# Designing a minibinder against a cotton glycogen-binding domain protein

The target was the AMP-activated protein kinase glycogen-binding domain-containing protein from Gossypium, possibly represented here by a single domain.

Target sequence: MMQIRNHPLVQKSTHYKDFHQEQKRAVMITWCFGGKRVAITGSWENWKTIEPLHSLGKDFIIIKMLPFGVYHYQFIVDELRRYAPNLPCEFDESGNAYNILDLHVFLNFVFHLDCRFIKQR

Starting sequence of the 68-residue binder: NNMTEKEQTEAFLMIVIEFLKRRAEEDPSLIEKIKKLAKAIKKQAKEFEGNLEKVIKALRELLEELSQ

Modelled complex:
Amino acid sequence: MMQIRNHPLVQKSTHYKDFHQEQKRAVMITWCFGGKRVAITGSWENWKTIEPLHSLGKDFIIIKMLPFGVYHYQFIVDELRRYAPNLPCEFDESGNAYNILDLHVFLNFVFHLDCRFIKQR
Amino acid sequence: NNMTEKEQTEAFLMIVIEFLKRRAEEDPSLIEKIKKLAKAIKKQAKEFEGNLEKVIKALRELLEELSQ
Repeated sequence: MMQIRNHPLVQKSTHYKDFHQEQKRAVMITWCFGGKRVAITGSWENWKTIEPLHSLGKDFIIIKMLPFGVYHYQFIVDELRRYAPNLPCEFDESGNAYNILDLHVFLNFVFHLDCRFIKQR
Repeated sequence: NNMTEKEQTEAFLMIVIEFLKRRAEEDPSLIEKIKKLAKAIKKQAKEFEGNLEKVIKALRELLEELSQ
């Protein structure tokens, strides 16, 4: 692999990295399709962590603070992989489904408040 | 009406707080789970750049109300 030595532009690039780390956004991720135990895993930590969602009646909720970017994620519902069909998603060549979180484009469409809340006035 | 990213985050989290209040009113059996989620959100708000003081205050007040 090519090695880069003492280049002034490289030092400027590290400064940009610090600036980007200051811009996190809050998102609410919900699962409303049943289950007893619901967790989430995603590309934000390279699929290394599984985080439980908070149960709230029939809904499951987690709030995440994430840097600017595009992420893929899956739910784990009672130890089975699932995706939320009411949120953006895609399928890989093997038919595995992933939800997509784009914090630049889909802020208005990424979170889902309880539909029962809207219906009750 | 050009809100900053911090202001957008605060506005969003205030909506989440109202959602939690309504759930506690609708089903008091959820209060302990709501408190657990509110505490998690408060911790995240304190770690946010520039502190989300409006959100932190609202969550503190909610937690006090739910604790009697």

All structures and binding outcomes described here were computed rather than measured.

## F48Y

The first candidate carried F48Y, in a loop of the binder, and was predicted to boost binding. Phe48 had rested against the target's Lys24 and Met65. Tyr48 gave up Met65 but stayed against Lys24, added packing with Gln23, and formed hydrogen bonds to Gln23 and the Lys24 backbone. Tyrosine keeps the aromatic ring and adds a hydroxyl, which probably suited this polar target loop. The candidate became the parent sequence.

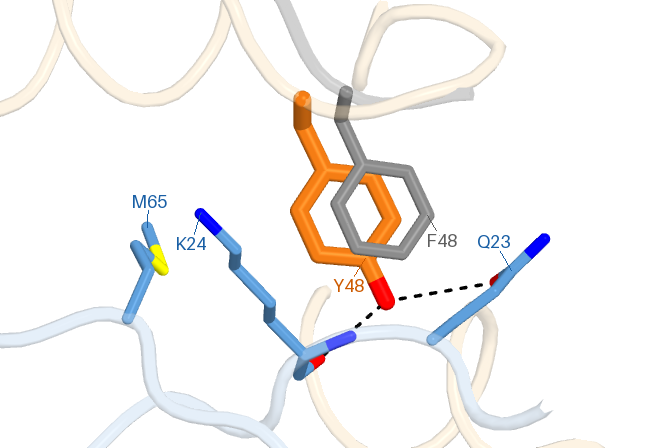
F48Y beside target Gln23, Lys24 and Met65, with the old side chain in gray, the new one in orange and target residues in blue. The close-ups each come from a single predicted structure, whose polar contacts are dashed; the text counts only contacts that most of the models share.

## Y48R

Y48R, at the same position, was predicted to destabilize the complex severely. The contacts of Tyr48 with the target's Gln23 and Lys24 gave way to a model with no reliable binding mode. Arginine can donate hydrogen bonds, but it lacks the aromatic ring and may have been repelled by Lys24. Tyr48 was retained.

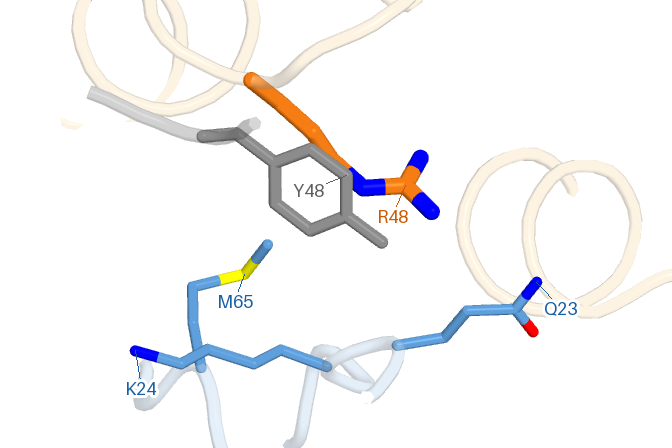
Y48R with target Gln23, Lys24 and Met65.

## T9N, K33Q and Q44L

Together, T9N in the binder's first helix and K33Q and Q44L in its second greatly underperformed the parent sequence in silico. Asn9 kept threonine's hydrogen bond to the target's Lys24 backbone and added another to the Ala26 backbone. Gln33 exchanged lysine's bond to Ser55 for bonds to the backbone of Leu56 and Gly57. Leu44 lay against Ile63 and Met65 but could not reproduce glutamine's bond to the Ile63 backbone.

The binder also shifted: its Arg23 gained a salt bridge to target Asp59, while its Leu13 left target Met65. The new bonds did not yield a better design, no single substitution could be blamed, and the set was dropped.

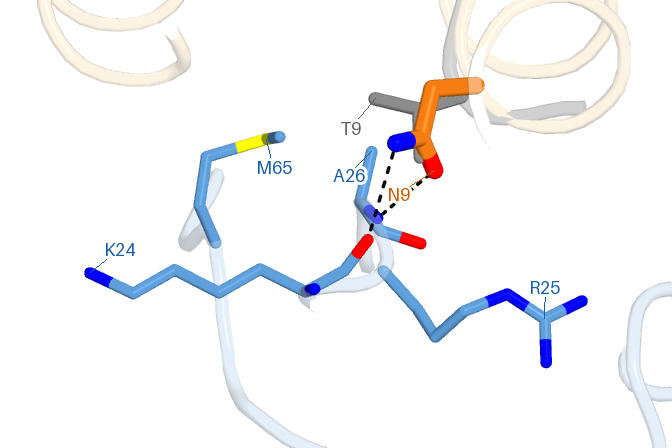
T9N with target Lys24, Arg25, Ala26 and Met65.

## Q8E, L20F and R22I

The first-helix substitutions Q8E, L20F and R22I were expected to hurt considerably. In the parent sequence, Gln8 had lain against the target's Phe106, Leu20 had only grazed Leu56, and Arg22 had no lasting partner. The candidate could not be placed on the target with confidence. A charge beside Phe106 or extra bulk at position 20 might have interfered, but such sparse contacts did not explain the loss. None was kept.

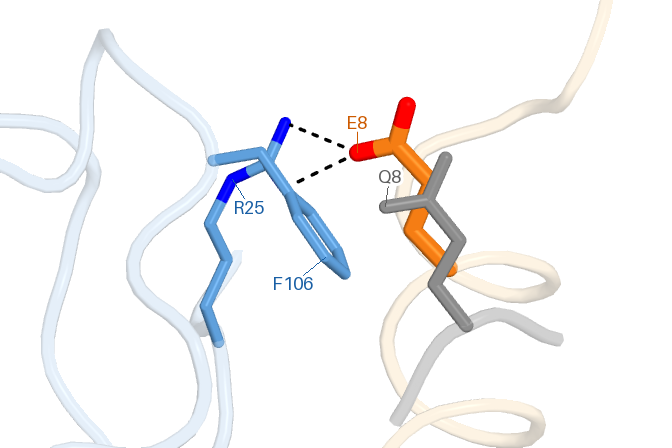
Q8E with target Arg25 and Phe106.

## Q44T

Q44T, in the second helix, left predicted binding essentially unchanged. Gln44 had bonded to the target's Ile63 backbone and touched Met65, whereas the shorter Thr44 made no persistent contact. The binder also adopted a different pose, so the tie revealed little about the value of that bond in the original arrangement. The parent sequence kept Gln44.

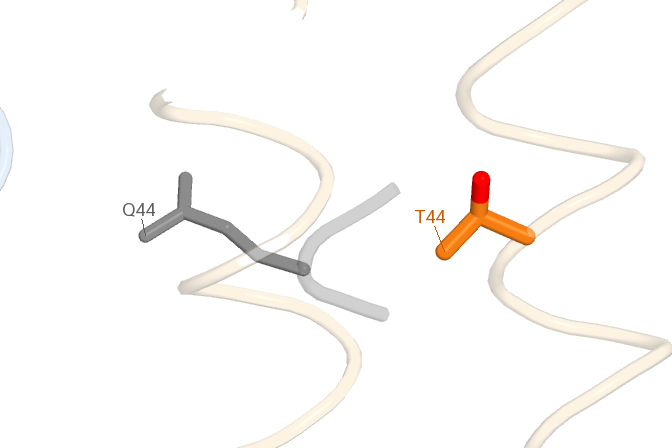
Q44T, with the old binder laid onto the new pose and no target residue near enough to be drawn.

## Q8L, L37I and Q44E

Combining Q8L, L37I and Q44E was predicted to diminish binding sharply. Leu8 lost glutamine's contact with the target's Phe106 and merely brushed Arg25. Ile37 met His54 and Ile61, as leucine had. Glu44 stayed against Met65 but lost the bond to the Ile63 backbone, perhaps because a carboxylate cannot donate a hydrogen bond as an amide can. Binder Leu13 also parted from Met65. These effects could not be separated, and the candidate was set aside.

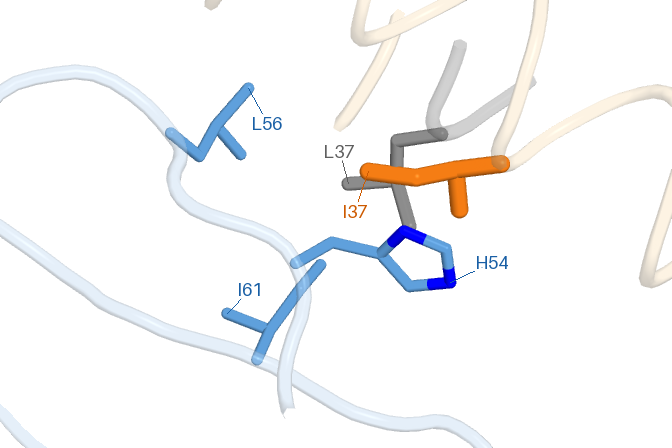
L37I with target His54, Leu56 and Ile61.

## F12W

With F12W, in the first helix, the candidate underperformed by a wide margin in silico. Phe12 had lain across the target strand formed by Ala26, Val27 and Met28, but tryptophan produced no dependable pose. Its larger indole ring was probably a poor fit for a site that accommodated a phenyl ring. Phe12 stayed.

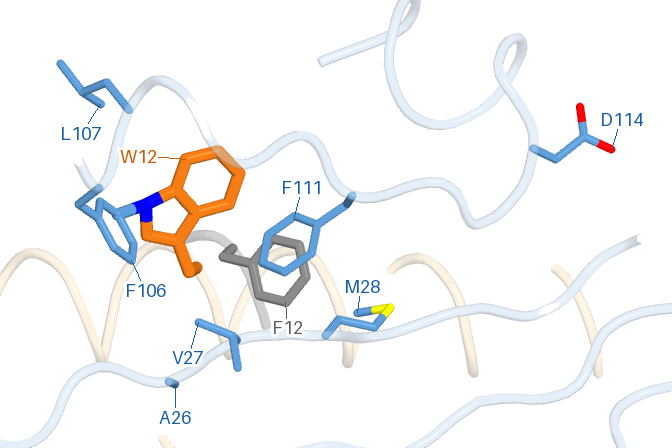
F12W with target Ala26, Val27, Met28, Phe106, Leu107, Phe111 and Asp114.

## K33W

K33W was predicted to destabilize the complex strongly. Lys33, in the second helix, had formed a hydrogen bond to the target's Ser55, and its replacement left the binder's placement uncertain. This site may favor a slender, flexible polar side chain over a broad, rigid ring. The substitution was discarded.

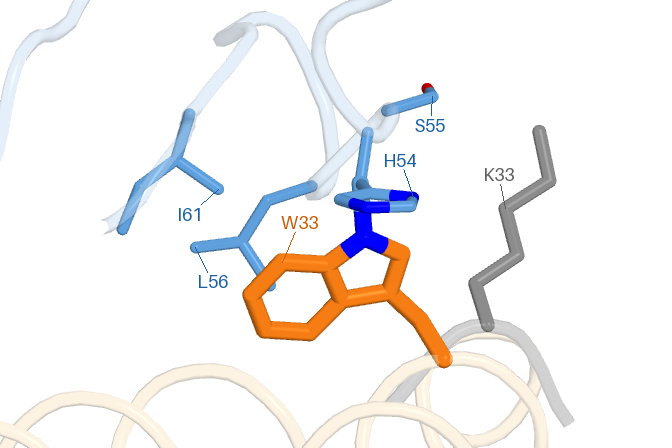
K33W with target His54, Ser55, Leu56 and Ile61.

## K36Y

One helical turn further along, K36Y was expected to hurt badly. Lys36 had only skimmed the target's His54, yet the tyrosine candidate had no convincing pose. So faint a contact did not account for the result, although crowding near His54 was a possibility. The parent sequence was unchanged.

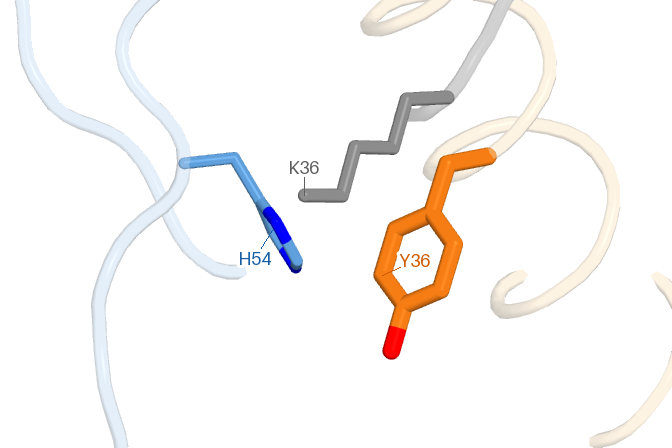
K36Y with target His54.

## F19P, Q44R and Y48F

A candidate bearing F19P, Q44R and Y48F was predicted to diminish binding greatly. Phe19 had packed against the target's Leu56 and Phe117, Gln44 had engaged Ile63 and Met65, and Tyr48 had bonded to Gln23 and Lys24. No trustworthy complex emerged after the changes. Proline was a plausible culprit because it cannot donate a backbone hydrogen bond within a helix, but the candidate also altered position 44 and undid the earlier tyrosine substitution. It was abandoned.

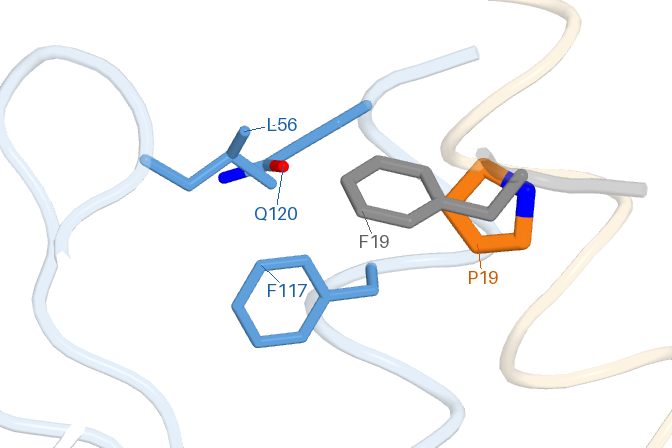
F19P with target Leu56, Phe117 and Gln120, the variant laid onto the earlier design's pose.

## E5K, L37M and I41E

E5K, L37M and I41E together underperformed heavily in silico. Glu5, in the first helix, had touched the target's Gln23 and formed a salt bridge with Arg25. In the second helix, Leu37 had met His54 and Ile61, and Ile41 had met Ile63. The binder took up another pose in which none of the new residues held a stable contact. Reversing the charge beside Arg25 and putting a carboxylate against Ile63 could each have contributed. The set was not kept.

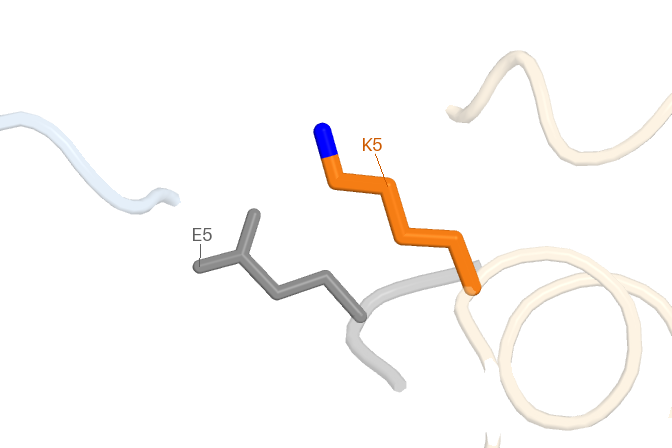
E5K, with the old binder laid onto the new pose and no target residue within drawing range.

## I34L

The conservative substitution I34L, in the second helix, was predicted to diminish binding. Ile34 had packed against the target's Leu56, whereas Leu34 scarcely reached it and the binder sat in a different pose. The two side chains are alike in size but branch at different carbons, which suggested that shape mattered here as well as hydrophobicity. Ile34 remained.

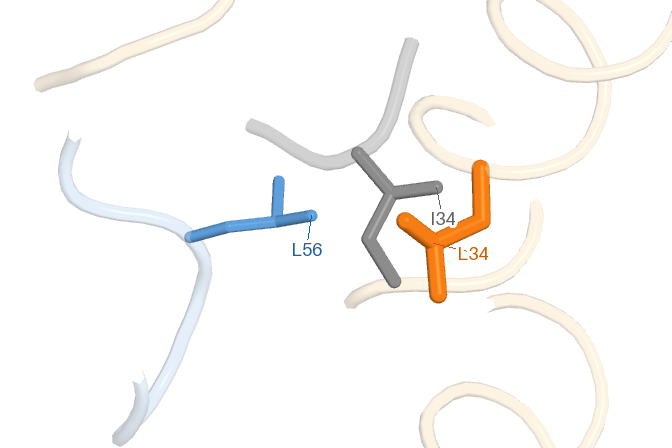
I34L with target Leu56, the old binder laid onto the new pose.

## F12K

F12K was predicted to destabilize the complex markedly. Without the phenyl ring against the target's Ala26, Val27 and Met28, no well-defined pose was found. Lysine offered no flat packing face and would probably have placed a charge on a nonpolar surface. Taken with the tryptophan result, this suggested that both size and chemistry constrained position 12. Phenylalanine was again retained.

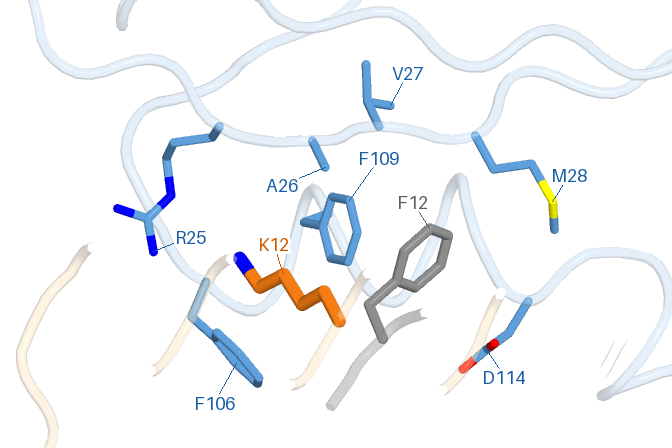
F12K with target Arg25, Ala26, Val27, Met28, Phe106, Phe109 and Asp114.

## R22Y

The R22Y candidate performed about as well as the parent sequence in silico. Arg22, in the first helix, had made no consistent contact, while Tyr22 reached the target's Phe117. Aromatic rings often pack well together, but this apparently peripheral contact brought no clear predicted benefit. The substitution was not carried forward.

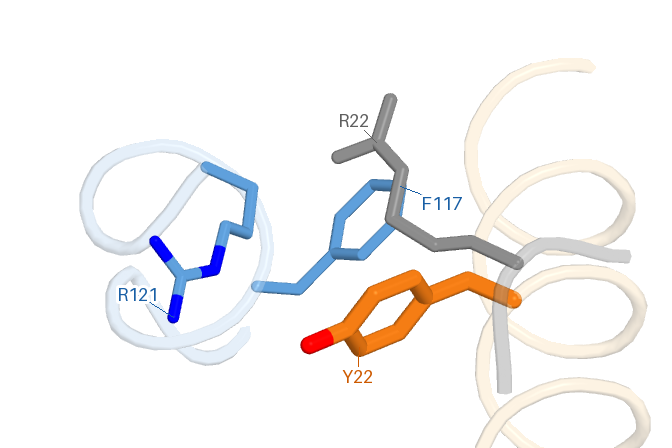
R22Y with target Phe117 and Arg121.

## E5M, Q8G and K33Q

The combination of E5M, Q8G and K33Q was predicted to stabilize the complex. Met5 gave up glutamate's salt bridge but packed against the target's Gln23, Lys24, Arg25 and Phe68. Its flexible, nonpolar side chain probably suited both the aromatic ring and the hydrocarbon portions of the polar residues. Gly8 lost glutamine's contact with Phe106. Gln33 replaced lysine's hydrogen bond to Ser55 with packing there and a bond to the Gly57 backbone.

No substitution could be credited alone, and K33Q had earlier appeared in a much poorer candidate. All three entered the parent sequence.

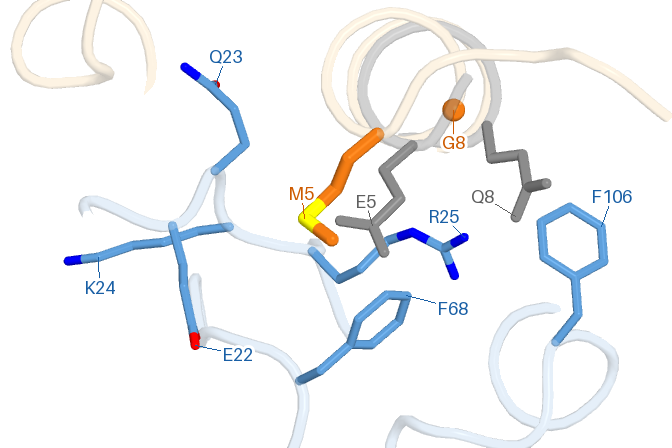
E5M and Q8G with target Glu22, Gln23, Lys24, Arg25, Phe68 and Phe106.

## F12L, L20V and L30V

F12L, L20V and L30V, each of which shrank a nonpolar side chain, were expected to hurt substantially. Leu12 still met the target's Ala26, Val27 and Met28 but no longer reached Phe109 and Leu113, as Phe12 had in the new parent sequence. Val20 still grazed Leu56, and Val30 still packed against it.

The pose shifted, bringing binder Val16 and Phe19 against target Met28 and binder Ala11 against Phe109. Meanwhile, binder Thr9, Leu13 and Ile34 lost their respective contacts with Lys24, Ala26 and Leu56. The smaller side chains may have seated the helices less well, though their separate effects were unknown. The candidate was dropped.

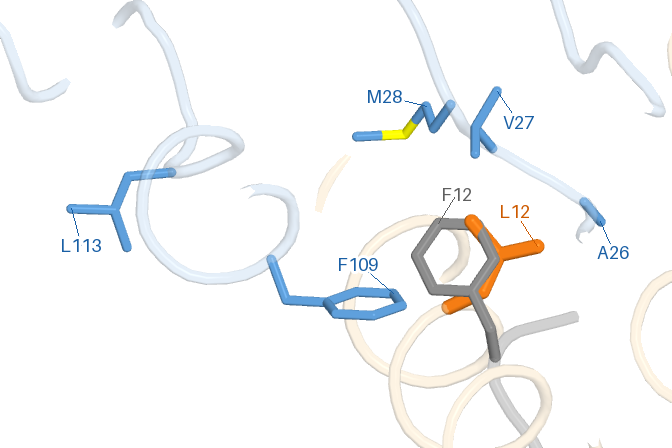
F12L with target Ala26, Val27, Met28, Phe109 and Leu113.

## R23L, I41R and E49D

With R23L, I41R and E49D, the candidate strongly underperformed in silico. Binder Arg23, in the first helix, had lightly touched the target's Leu56, and the loop residue Glu49 had brushed Gln21 and Gln23. Only Ile41 had packed firmly, against Ile63. The new model lacked a credible pose. A charge at that nonpolar contact was a likely cause, consistent with the earlier I41E candidate, although neither substitution was tested alone. The parent sequence was retained.

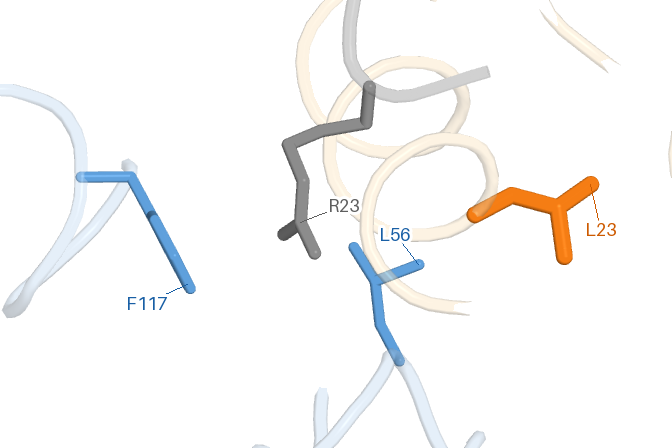
R23L with target Leu56 and Phe117, the variant laid onto the earlier design's pose.

## The resulting design

The best design overall carried E5M, Q8G, K33Q and F48Y. It outperformed the starting sequence in silico, and its interface was predicted with confidence.

Final sequence: NNMTMKEGTEAFLMIVIEFLKRRAEEDPSLIEQIKKLAKAIKKQAKEYEGNLEKVIKALRELLEELSQ

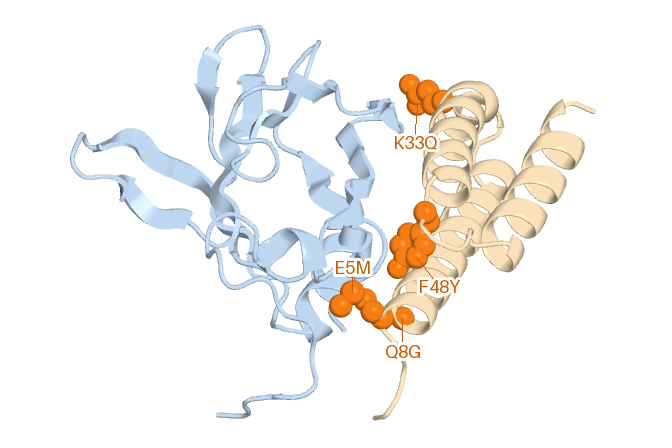
The whole final complex, with the target in pale blue, the binder in pale orange and side chains that differ from the start as orange spheres.

## What the target wants from a binder

The predictions favored two helices presenting well-fitted nonpolar side chains to the target's strands. Binder Phe12 bridged the Ala26 to Met28 strand and the helical residues Phe109 and Leu113, and no replacement tried matched it. Binder Phe19, Leu30 and Ile34 gathered around target Leu56, with isoleucine preferred to leucine at position 34. Binder Leu13, Val16, Leu37 and Ile41 covered target Ala26, His54, Ile61, Ile63 and Met65.

Around this core, the models favored an aromatic ring with a hydroxyl at position 48, facing target Gln23 and Lys24. Met5, Gly8 and Gln33 were supported only as a group. Binder Thr9 and Gln44 supplied hydrogen bonds to the target backbone, although threonine at position 44 did about as well in another pose.

The predictions argued against tryptophan or lysine at position 12, arginine at 48, and bulky aromatics at 33 or 36. Evidence from combined substitutions also counted, less directly, against charge at position 41, proline in the first helix, and shrinking several nonpolar side chains at once.